The target was an IPExxxVDY family protein from a Flavobacteriales bacterium, possibly a single domain of it, and the binder was a 114-residue nanobody. The site comprised an exposed strand, its flanking loops and the target's C-terminal end. Nothing was measured: every structure and every effect on binding was a computational prediction.

Target: MAKKKILTLDTGFDFILIGISSPLKDYRLCWAINKQCDLKLEREDDLEIWPSGQVASISFSFYTFEDLEDHATFHVIANKSREGWLVAEAREADYFLMIKGHMPRKSLTALISNLKAIPNVLTAYEIDPNKLKSAHNLLI

Starting nanobody: DVQLQESGGGLVQAGGSLRLSCAASGSLINLIATGWWRQAPGKEREFVARIIGGVTIELADSVKGRFTISIDSAENTLALQMNRLKPEDTAVYYCFANKRRIYWGQGTQVTVSS

Computed backbone of the complex, before any changes:
Amino acid sequence: MAKKKILTLDTGFDFILIGISSPLKDYRLCWAINKQCDLKLEREDDLEIWPSGQVASISFSFYTFEDLEDHATFHVIANKSREGWLVAEAREADYFLMIKGHMPRKSLTALISNLKAIPNVLTAYEIDPNKLKSAHNLLI
Amino acid sequence: DVQLQESGGGLVQAGGSLRLSCAASGSLINLIATGWWRQAPGKEREFVARIIGGVTIELADSVKGRFTISIDSAENTLALQMNRLKPEDTAVYYCFANKRRIYWGQGTQVTVSS
């Protein structure tokens, strides 16, 4: 039974966040993730943010797979662009894999193991978004 | 997509108050940021106020102490309370929502007479 959580002035987030350290370009990484993890990530319009105190937005590459059978949505999001970082507190991650919806712990453990098995993925690890000052940039 | 509709604009004398509302088709608290920009005739768009992550409020220096921004969760509306209005506040006011992309309303005119 999925637990629904409303993101309000309280600090809870309704997603699982995985950091991925890899020198791969976004399209190469997402292709490899699709093959290794049996996902169907597709490129969508970039994620845009306004950094605090600035009026110009910056953009980050953004991929989505909505798994209707397993009731989960997956996003791969670049953490760096030419103009800055999406989440500067997690700069060791070149990318995030975000999961919304149903994700049993065993499936998550297997997913992280599969990510680590991809050539040129240096590491992958779960991140607690409540420890990130800039996690609000992931409220998509 | 997020659809946004502003209301509450109008004509007010200097020193008066006005409350703008922005109705949204999606959550205003589960998004990166939401807020207001304005554009006076012949001028560039100007940031007014925003709420980041449903929590952190930023205001332009020109409106600090006079404007208050808030979200009404029950009505799913973004509000801008504008007090001690000045003729310099005359502009079209646009609400925005930053989810994955940035969405804009159509604008509402605020005119402050001397």

Numbering runs sequentially along each chain, without an antibody scheme. At the start, the nanobody's CDR3 lay along the target's Glu44–Trp50 stretch, while CDR1 and CDR2 reached the target's Asn137 and His136. All substitutions were in the nanobody, and each mutant was compared with the reference, the best design up to that point.

Gly53Leu, in CDR2, sharply lowered predicted affinity. The glycine had only grazed the target's His136 and Leu139, and the mutant could not be placed reliably. Leucine may have crowded this spot or restricted a turn that needed glycine's flexibility.

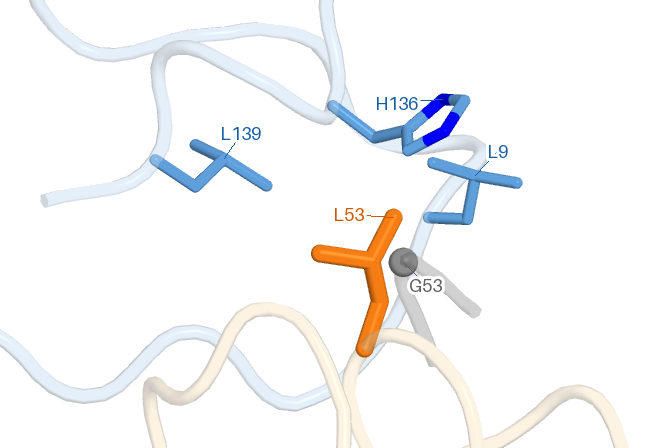
Gly53Leu near the target's Leu9, His136 and Leu139, with the old side chain gray, the new one orange and target residues blue. Dashes in these pictures mark polar contacts in a single prediction; the discussion ignores those that don't recur across predictions.

Ile29Leu/Asn98Met had a strongly negative predicted effect and left no dependable binding mode. Ile29 in CDR1 had been marginal to the interface, whereas Asn98 in CDR3 had hydrogen-bonded to the backbone of the target's Glu48. Methionine lacks the amide for that bond, making it the likelier cause.

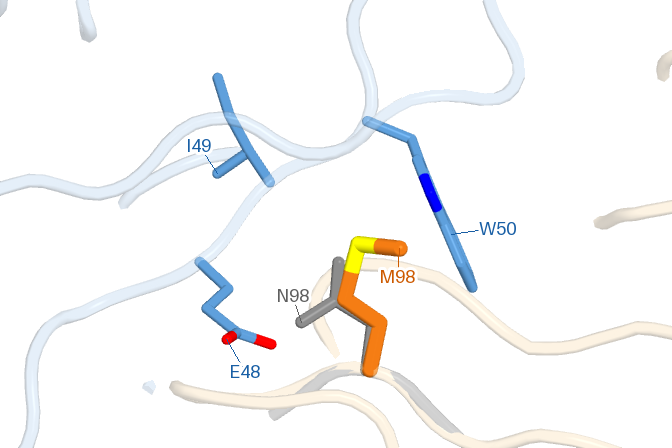
Asn98Met, overlaid on the earlier pose, beside the target's Glu48, Ile49 and Trp50.

The CDR3 mutant Arg101Lys/Ile102Glu underperformed in silico, and its placement was uncertain. Arg101 had formed a salt bridge with the target's Asp45, and Ile102 had rested against the target's Glu48 and Trp50. Lysine preserved the charge, but glutamate replaced a hydrophobic group with an acid beside an acidic surface, which was probably unfavorable.

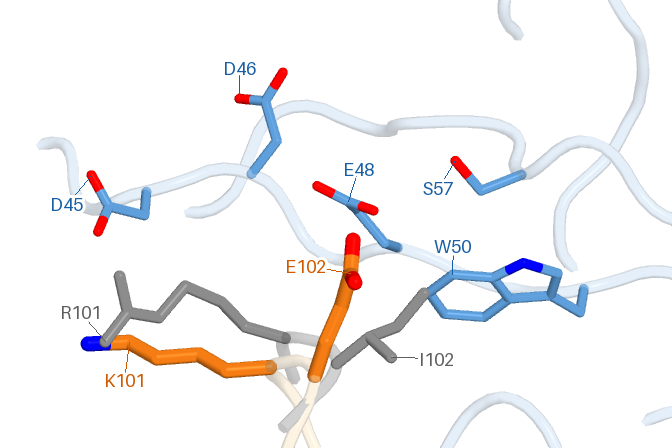
Arg101Lys/Ile102Glu with the target's Asp45, Asp46, Glu48, Trp50 and Ser57.

Predicted affinity fell with Glu58Asn/Phe96Ile/Lys99Gly. Glu58 in CDR2 had hydrogen-bonded to the target's Ser52, while in CDR3 Phe96 had leaned on the target's Trp50 and Lys99 had brushed its Ile140. With no trustworthy model of the new complex, the three effects could not be separated.

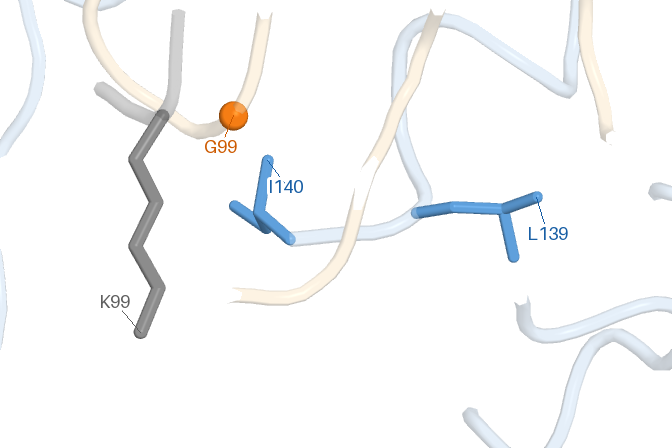
Lys99Gly near the target's Leu139 and Ile140.

Leu31Tyr/Ile32Phe, in CDR1, was predicted to bind much more weakly and settled into no clear position. Leu31 had skimmed the target's Leu139, and Ile32 had sat against its Asn137. Two aromatic rings may have been too bulky here.

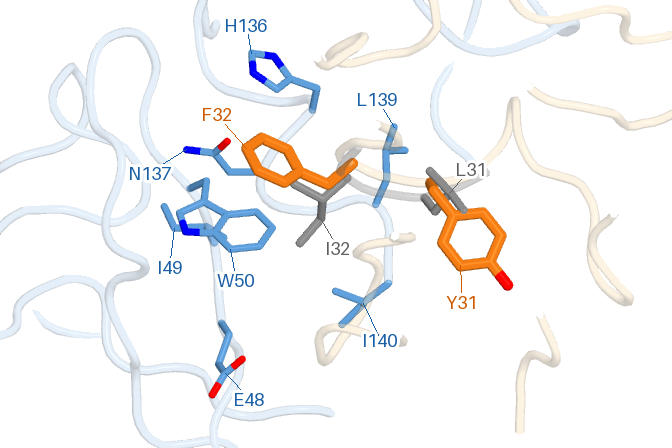
Leu31Tyr/Ile32Phe among the target's Ile49, His136, Asn137 and Leu139.

Leu31Ala/Ile32Pro raised predicted affinity and became the reference. Ala31 stayed peripheral, but Pro32 added the target's Ile49, His136 and Leu139 to the existing Asn137 contact. In CDR2, Arg50 gained a hydrogen bond to the backbone of the target's Gln54, and Ile52 and Glu58 closed against the target's Ser52. A more compact, stiffer CDR1 may have let the nanobody seat better.

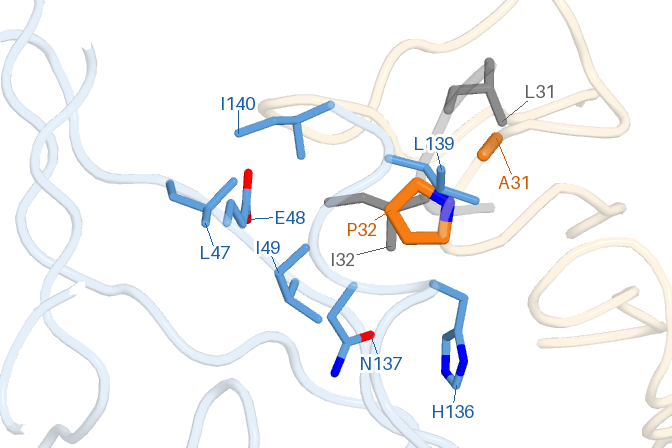
Leu31Ala/Ile32Pro among the target's Ile49, His136, Asn137 and Leu139.

With Arg50Val/Phe96Leu, predicted affinity dropped steeply and no reliable complex emerged. The nanobody's Arg50 had donated hydrogen bonds to the backbone of the target's Pro51 and Gln54, which valine's side chain cannot do. Phe96 simultaneously gave up the ring that had met the target's Trp50, so either change could have contributed.

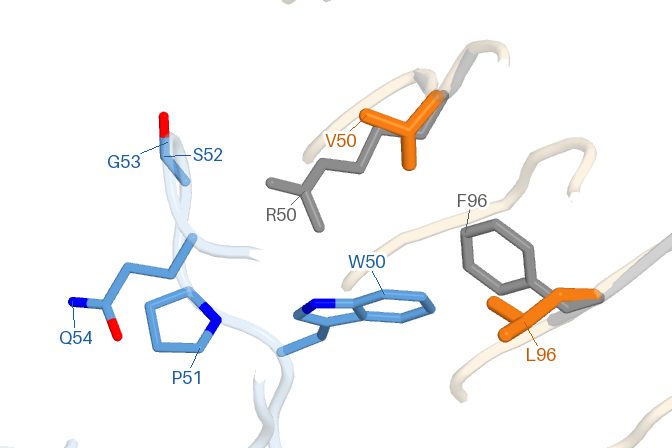
Arg50Val/Phe96Leu, superimposed on the earlier pose, beside the target's loop from Trp50 to Gln54.

Ala31Val/Arg101Lys outperformed the reference in silico and replaced it. Val31 remained at the fringe, while Lys101 kept the salt bridge to the target's Asp45 and also packed against that residue. Neither substitution was isolated, but lysine's acceptability here pointed to Ile102Glu as the problem in the earlier pair.

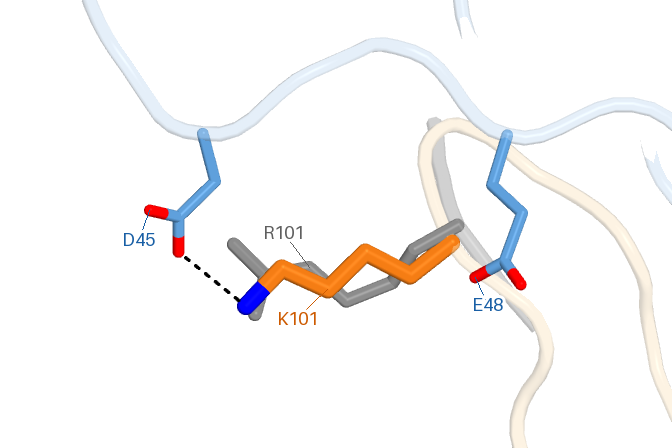
Arg101Lys with the target's Asp45 and Glu48.

The predicted effect of Pro32Ile/Lys99Met was negative. Ile32 lost proline's contact with the target's His136, and Met99 only brushed the target's Ile140, against which lysine had by now packed. Arg50 exchanged its bond to the target's Gln54 for bonds to Trp50 and Ser52, while framework Phe47 and CDR2 Ile52 lost contact with the target's Val55 and Ser52, respectively.

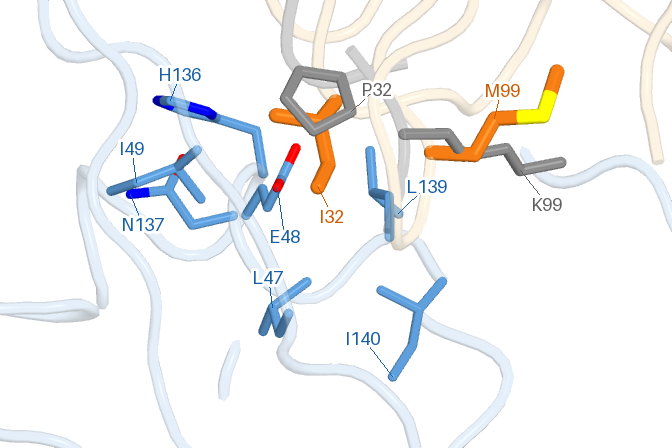
Pro32Ile/Lys99Met near the target's Ile49, His136, Leu139 and Ile140.

Pro32Ile alone was also predicted to bind more weakly. Isoleucine kept the target's Ile49 and Asn137 but lost His136 and Leu139, and the same nanobody contacts from Phe47, Arg50 and Ile52 disappeared. In this background, removing proline was enough to cause a decline, leaving Met99's effect unresolved.

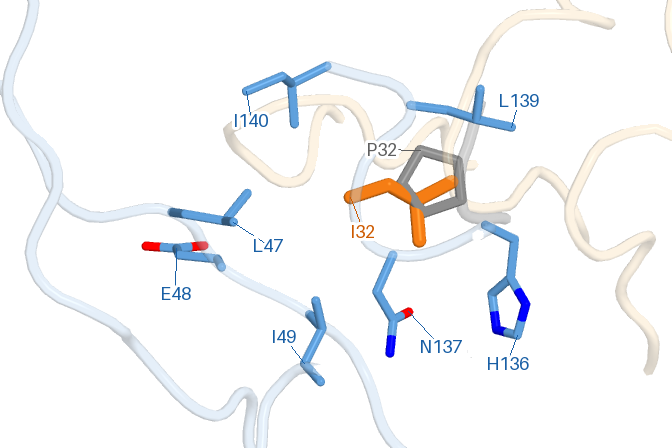
Pro32Ile among the target's Ile49, His136, Asn137 and Leu139.

Pro32Tyr/Arg100Phe underperformed badly in silico, with no credible placement. Arg100 in CDR3 had formed a salt bridge with the target's Glu44, lain against its Leu47 and Phe62, and paired backbone to backbone with its Glu48. Phenylalanine could supply hydrophobic surface but no charge, and tyrosine may have overfilled proline's niche.

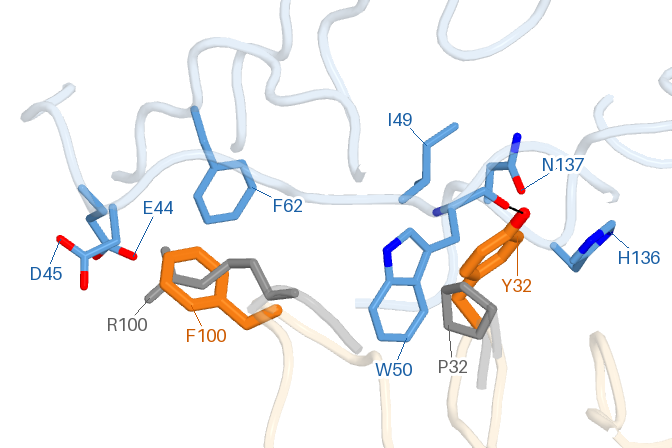
Pro32Tyr/Arg100Phe with the target's Glu44, Asp45, Ile49, Phe62, His136 and Asn137.

Predicted affinity rose with Pro32Ile/Phe96Met/Arg100Lys, which became the reference. Lys100 kept arginine's interactions and added a hydrogen bond to the backbone of the target's Asp45 and contact with its Ile140. Ile32 reached the target's His136 this time, and Ile102 gained a backbone hydrogen bond to the target's Glu48. Arg50 traded the target's Pro51 for Trp50 and Ser52.

Met96 made no lasting contact, and the framework released the target's Val55. Since Pro32Ile alone had been unfavorable, the gain presumably depended on one or both CDR3 substitutions, with the richer contacts of Lys100 a plausible explanation.

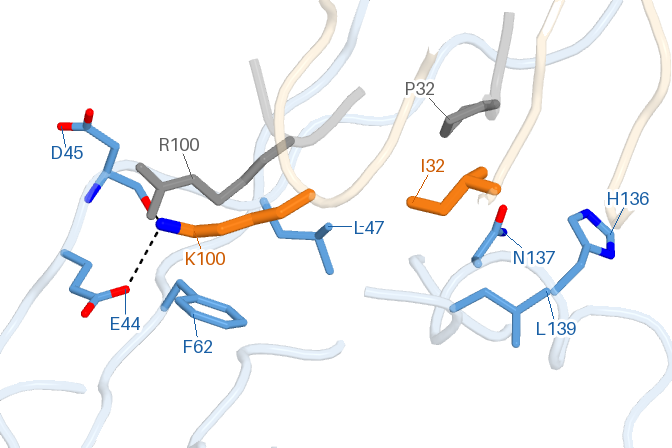
Pro32Ile/Arg100Lys with the target's Glu44, Asp45, Leu47, Phe62, His136 and Asn137.

Ile52Trp, in CDR2, was predicted to bind more tightly and was carried forward as the reference. Like isoleucine, tryptophan lay against the target's His136, but its broad ring probably covered the histidine better. Ile32 gained a backbone-to-backbone hydrogen bond with the target's Leu139, although Arg50 lost its bond to the target's Ser52.

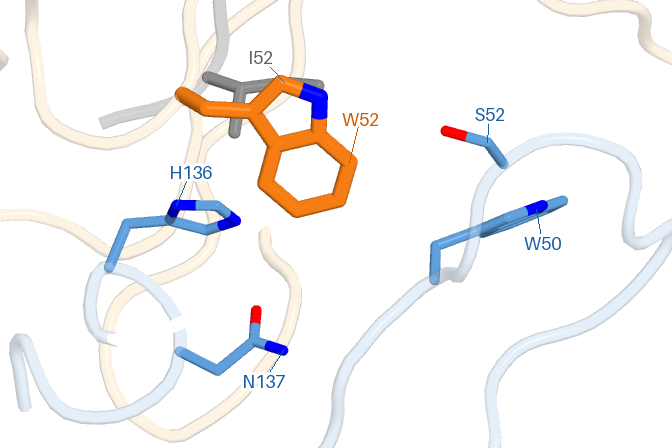
Ile52Trp near the target's Trp50, Ser52, His136 and Asn137.

Trp52Phe/Ile102Tyr produced a large fall in predicted affinity. Phe52 still met the target's His136, but Ile32's bond to the target's Leu139 vanished. Tyr102 engaged the target's Ile49 and Trp50, hydrogen-bonding to the latter's backbone, while abandoning both the packing and the backbone bond to Glu48. The new contacts apparently did not compensate for those lost.

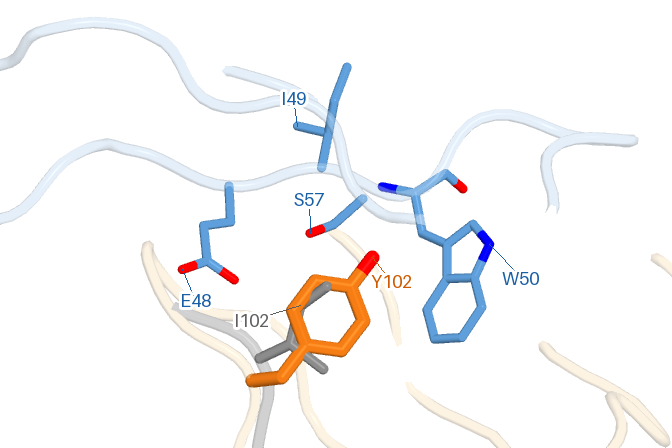
Ile102Tyr beside the target's Glu48, Ile49, Trp50 and Ser57.

For Val31Ile/Asn98Ser, the predicted effect was strongly negative and the binding mode uncertain. Val31 had made only glancing contacts, whereas the shorter serine may not have reached the backbone of the target's Glu48 as Asn98 did. Both replacements of this asparagine had thus accompanied large losses, though neither was tested alone.

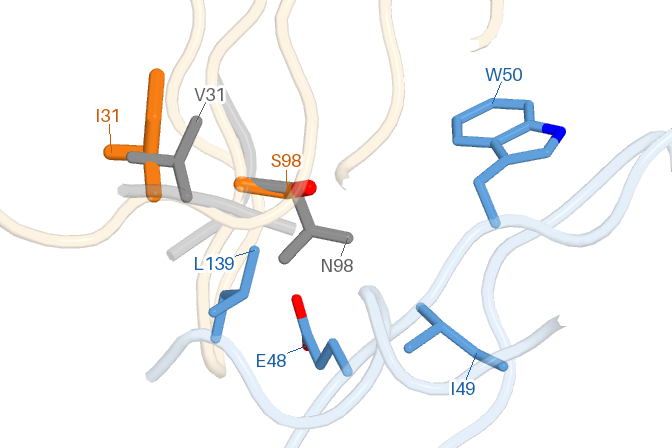
Val31Ile/Asn98Ser, overlaid on the earlier pose, with the target's Glu48, Ile49, Trp50 and Leu139.

Lys99Tyr/Lys101Arg/Ile102Val was predicted to bind far more weakly. Lys99 had packed against the target's Ile140 and hydrogen-bonded to its backbone, whereas tyrosine merely grazed it. Arg101 retained the salt bridge to the target's Asp45. Val102 kept its backbone bond to the target's Glu48 but no longer packed against it, and Ile32's bond to the target's Leu139 was lost. A looser hold on the target's C-terminus was one possible cause.

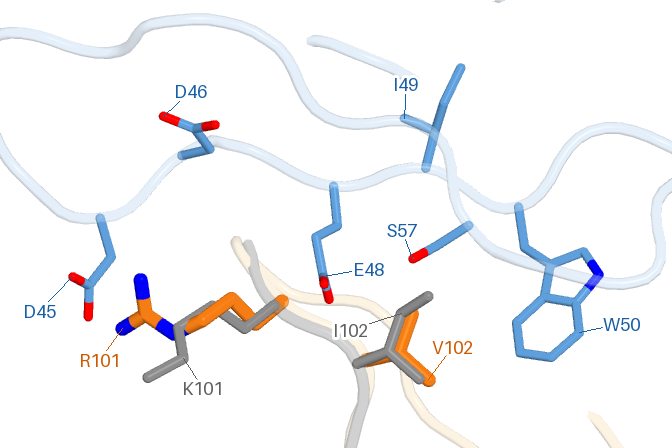
Lys101Arg/Ile102Val with the target's Asp45, Glu48 and Trp50.

Arg50Thr/Glu58Val underperformed in silico, and the nanobody adopted a different pose. The original CDR2 side chains had hydrogen-bonded to the target's Trp50 backbone and Ser52. Thr50 instead brushed the target's Leu139, and Val58 lay against its Gly12 and Leu139, suggesting that the long polar pair had helped set the orientation.

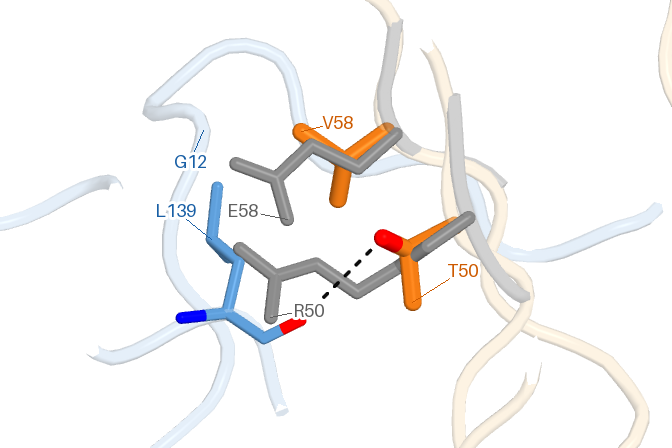
Arg50Thr/Glu58Val, with the old nanobody superimposed on the new pose, near the target's Gly12 and Leu139.

The best design overall was the reference established by Ile52Trp. It differed from the start by Leu31Val/Ile52Trp/Phe96Met/Arg100Lys/Arg101Lys, had a confidently modelled interface and was predicted to bind far more tightly.

Final nanobody: DVQLQESGGGLVQAGGSLRLSCAASGSLINVIATGWWRQAPGKEREFVARIWGGVTIELADSVKGRFTISIDSAENTLALQMNRLKPEDTAVYYCMANKKKIYWGQGTQVTVSS

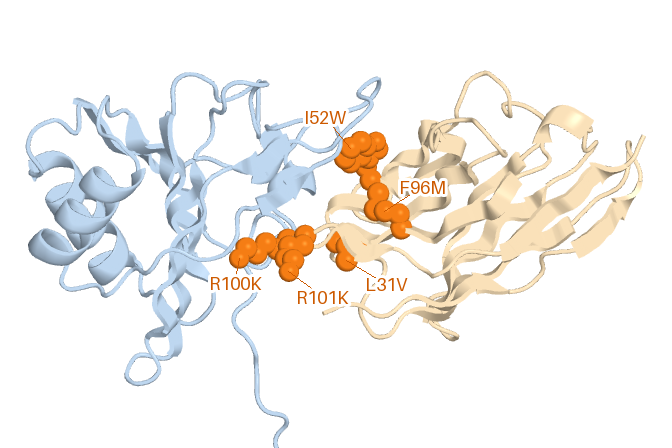
The final complex, with the target pale blue, the nanobody pale orange and side chains differing from the start as orange spheres.

The predictions favored a CDR3 matched to the target's acidic edge: Lys100 and Lys101 facing Glu44 and Asp45, with Lys100's aliphatic stem over Leu47 and Phe62. The nanobody's Asn98 side chain and its backbone at 100 and 102 hydrogen-bonded to the target's Glu48. Hydrophobic Ile102 and framework Trp37 and Trp104 covered the target's Trp50, and the long, polar Arg50 and Glu58 bonded to its Trp50–Ser52 loop.

At the target's C-terminal end, the predictions favored tryptophan at nanobody position 52 against His136, lysine at 99 against Ile140, and compact nonpolar residues at 31 and 32, where the choice between proline and isoleucine at 32 depended on context. They disfavored leucine at 53 and, on evidence from combined substitutions only, aromatics at 31, 32, 99 or 100, an acid or a ring at 102, and replacement of Asn98 or Arg50.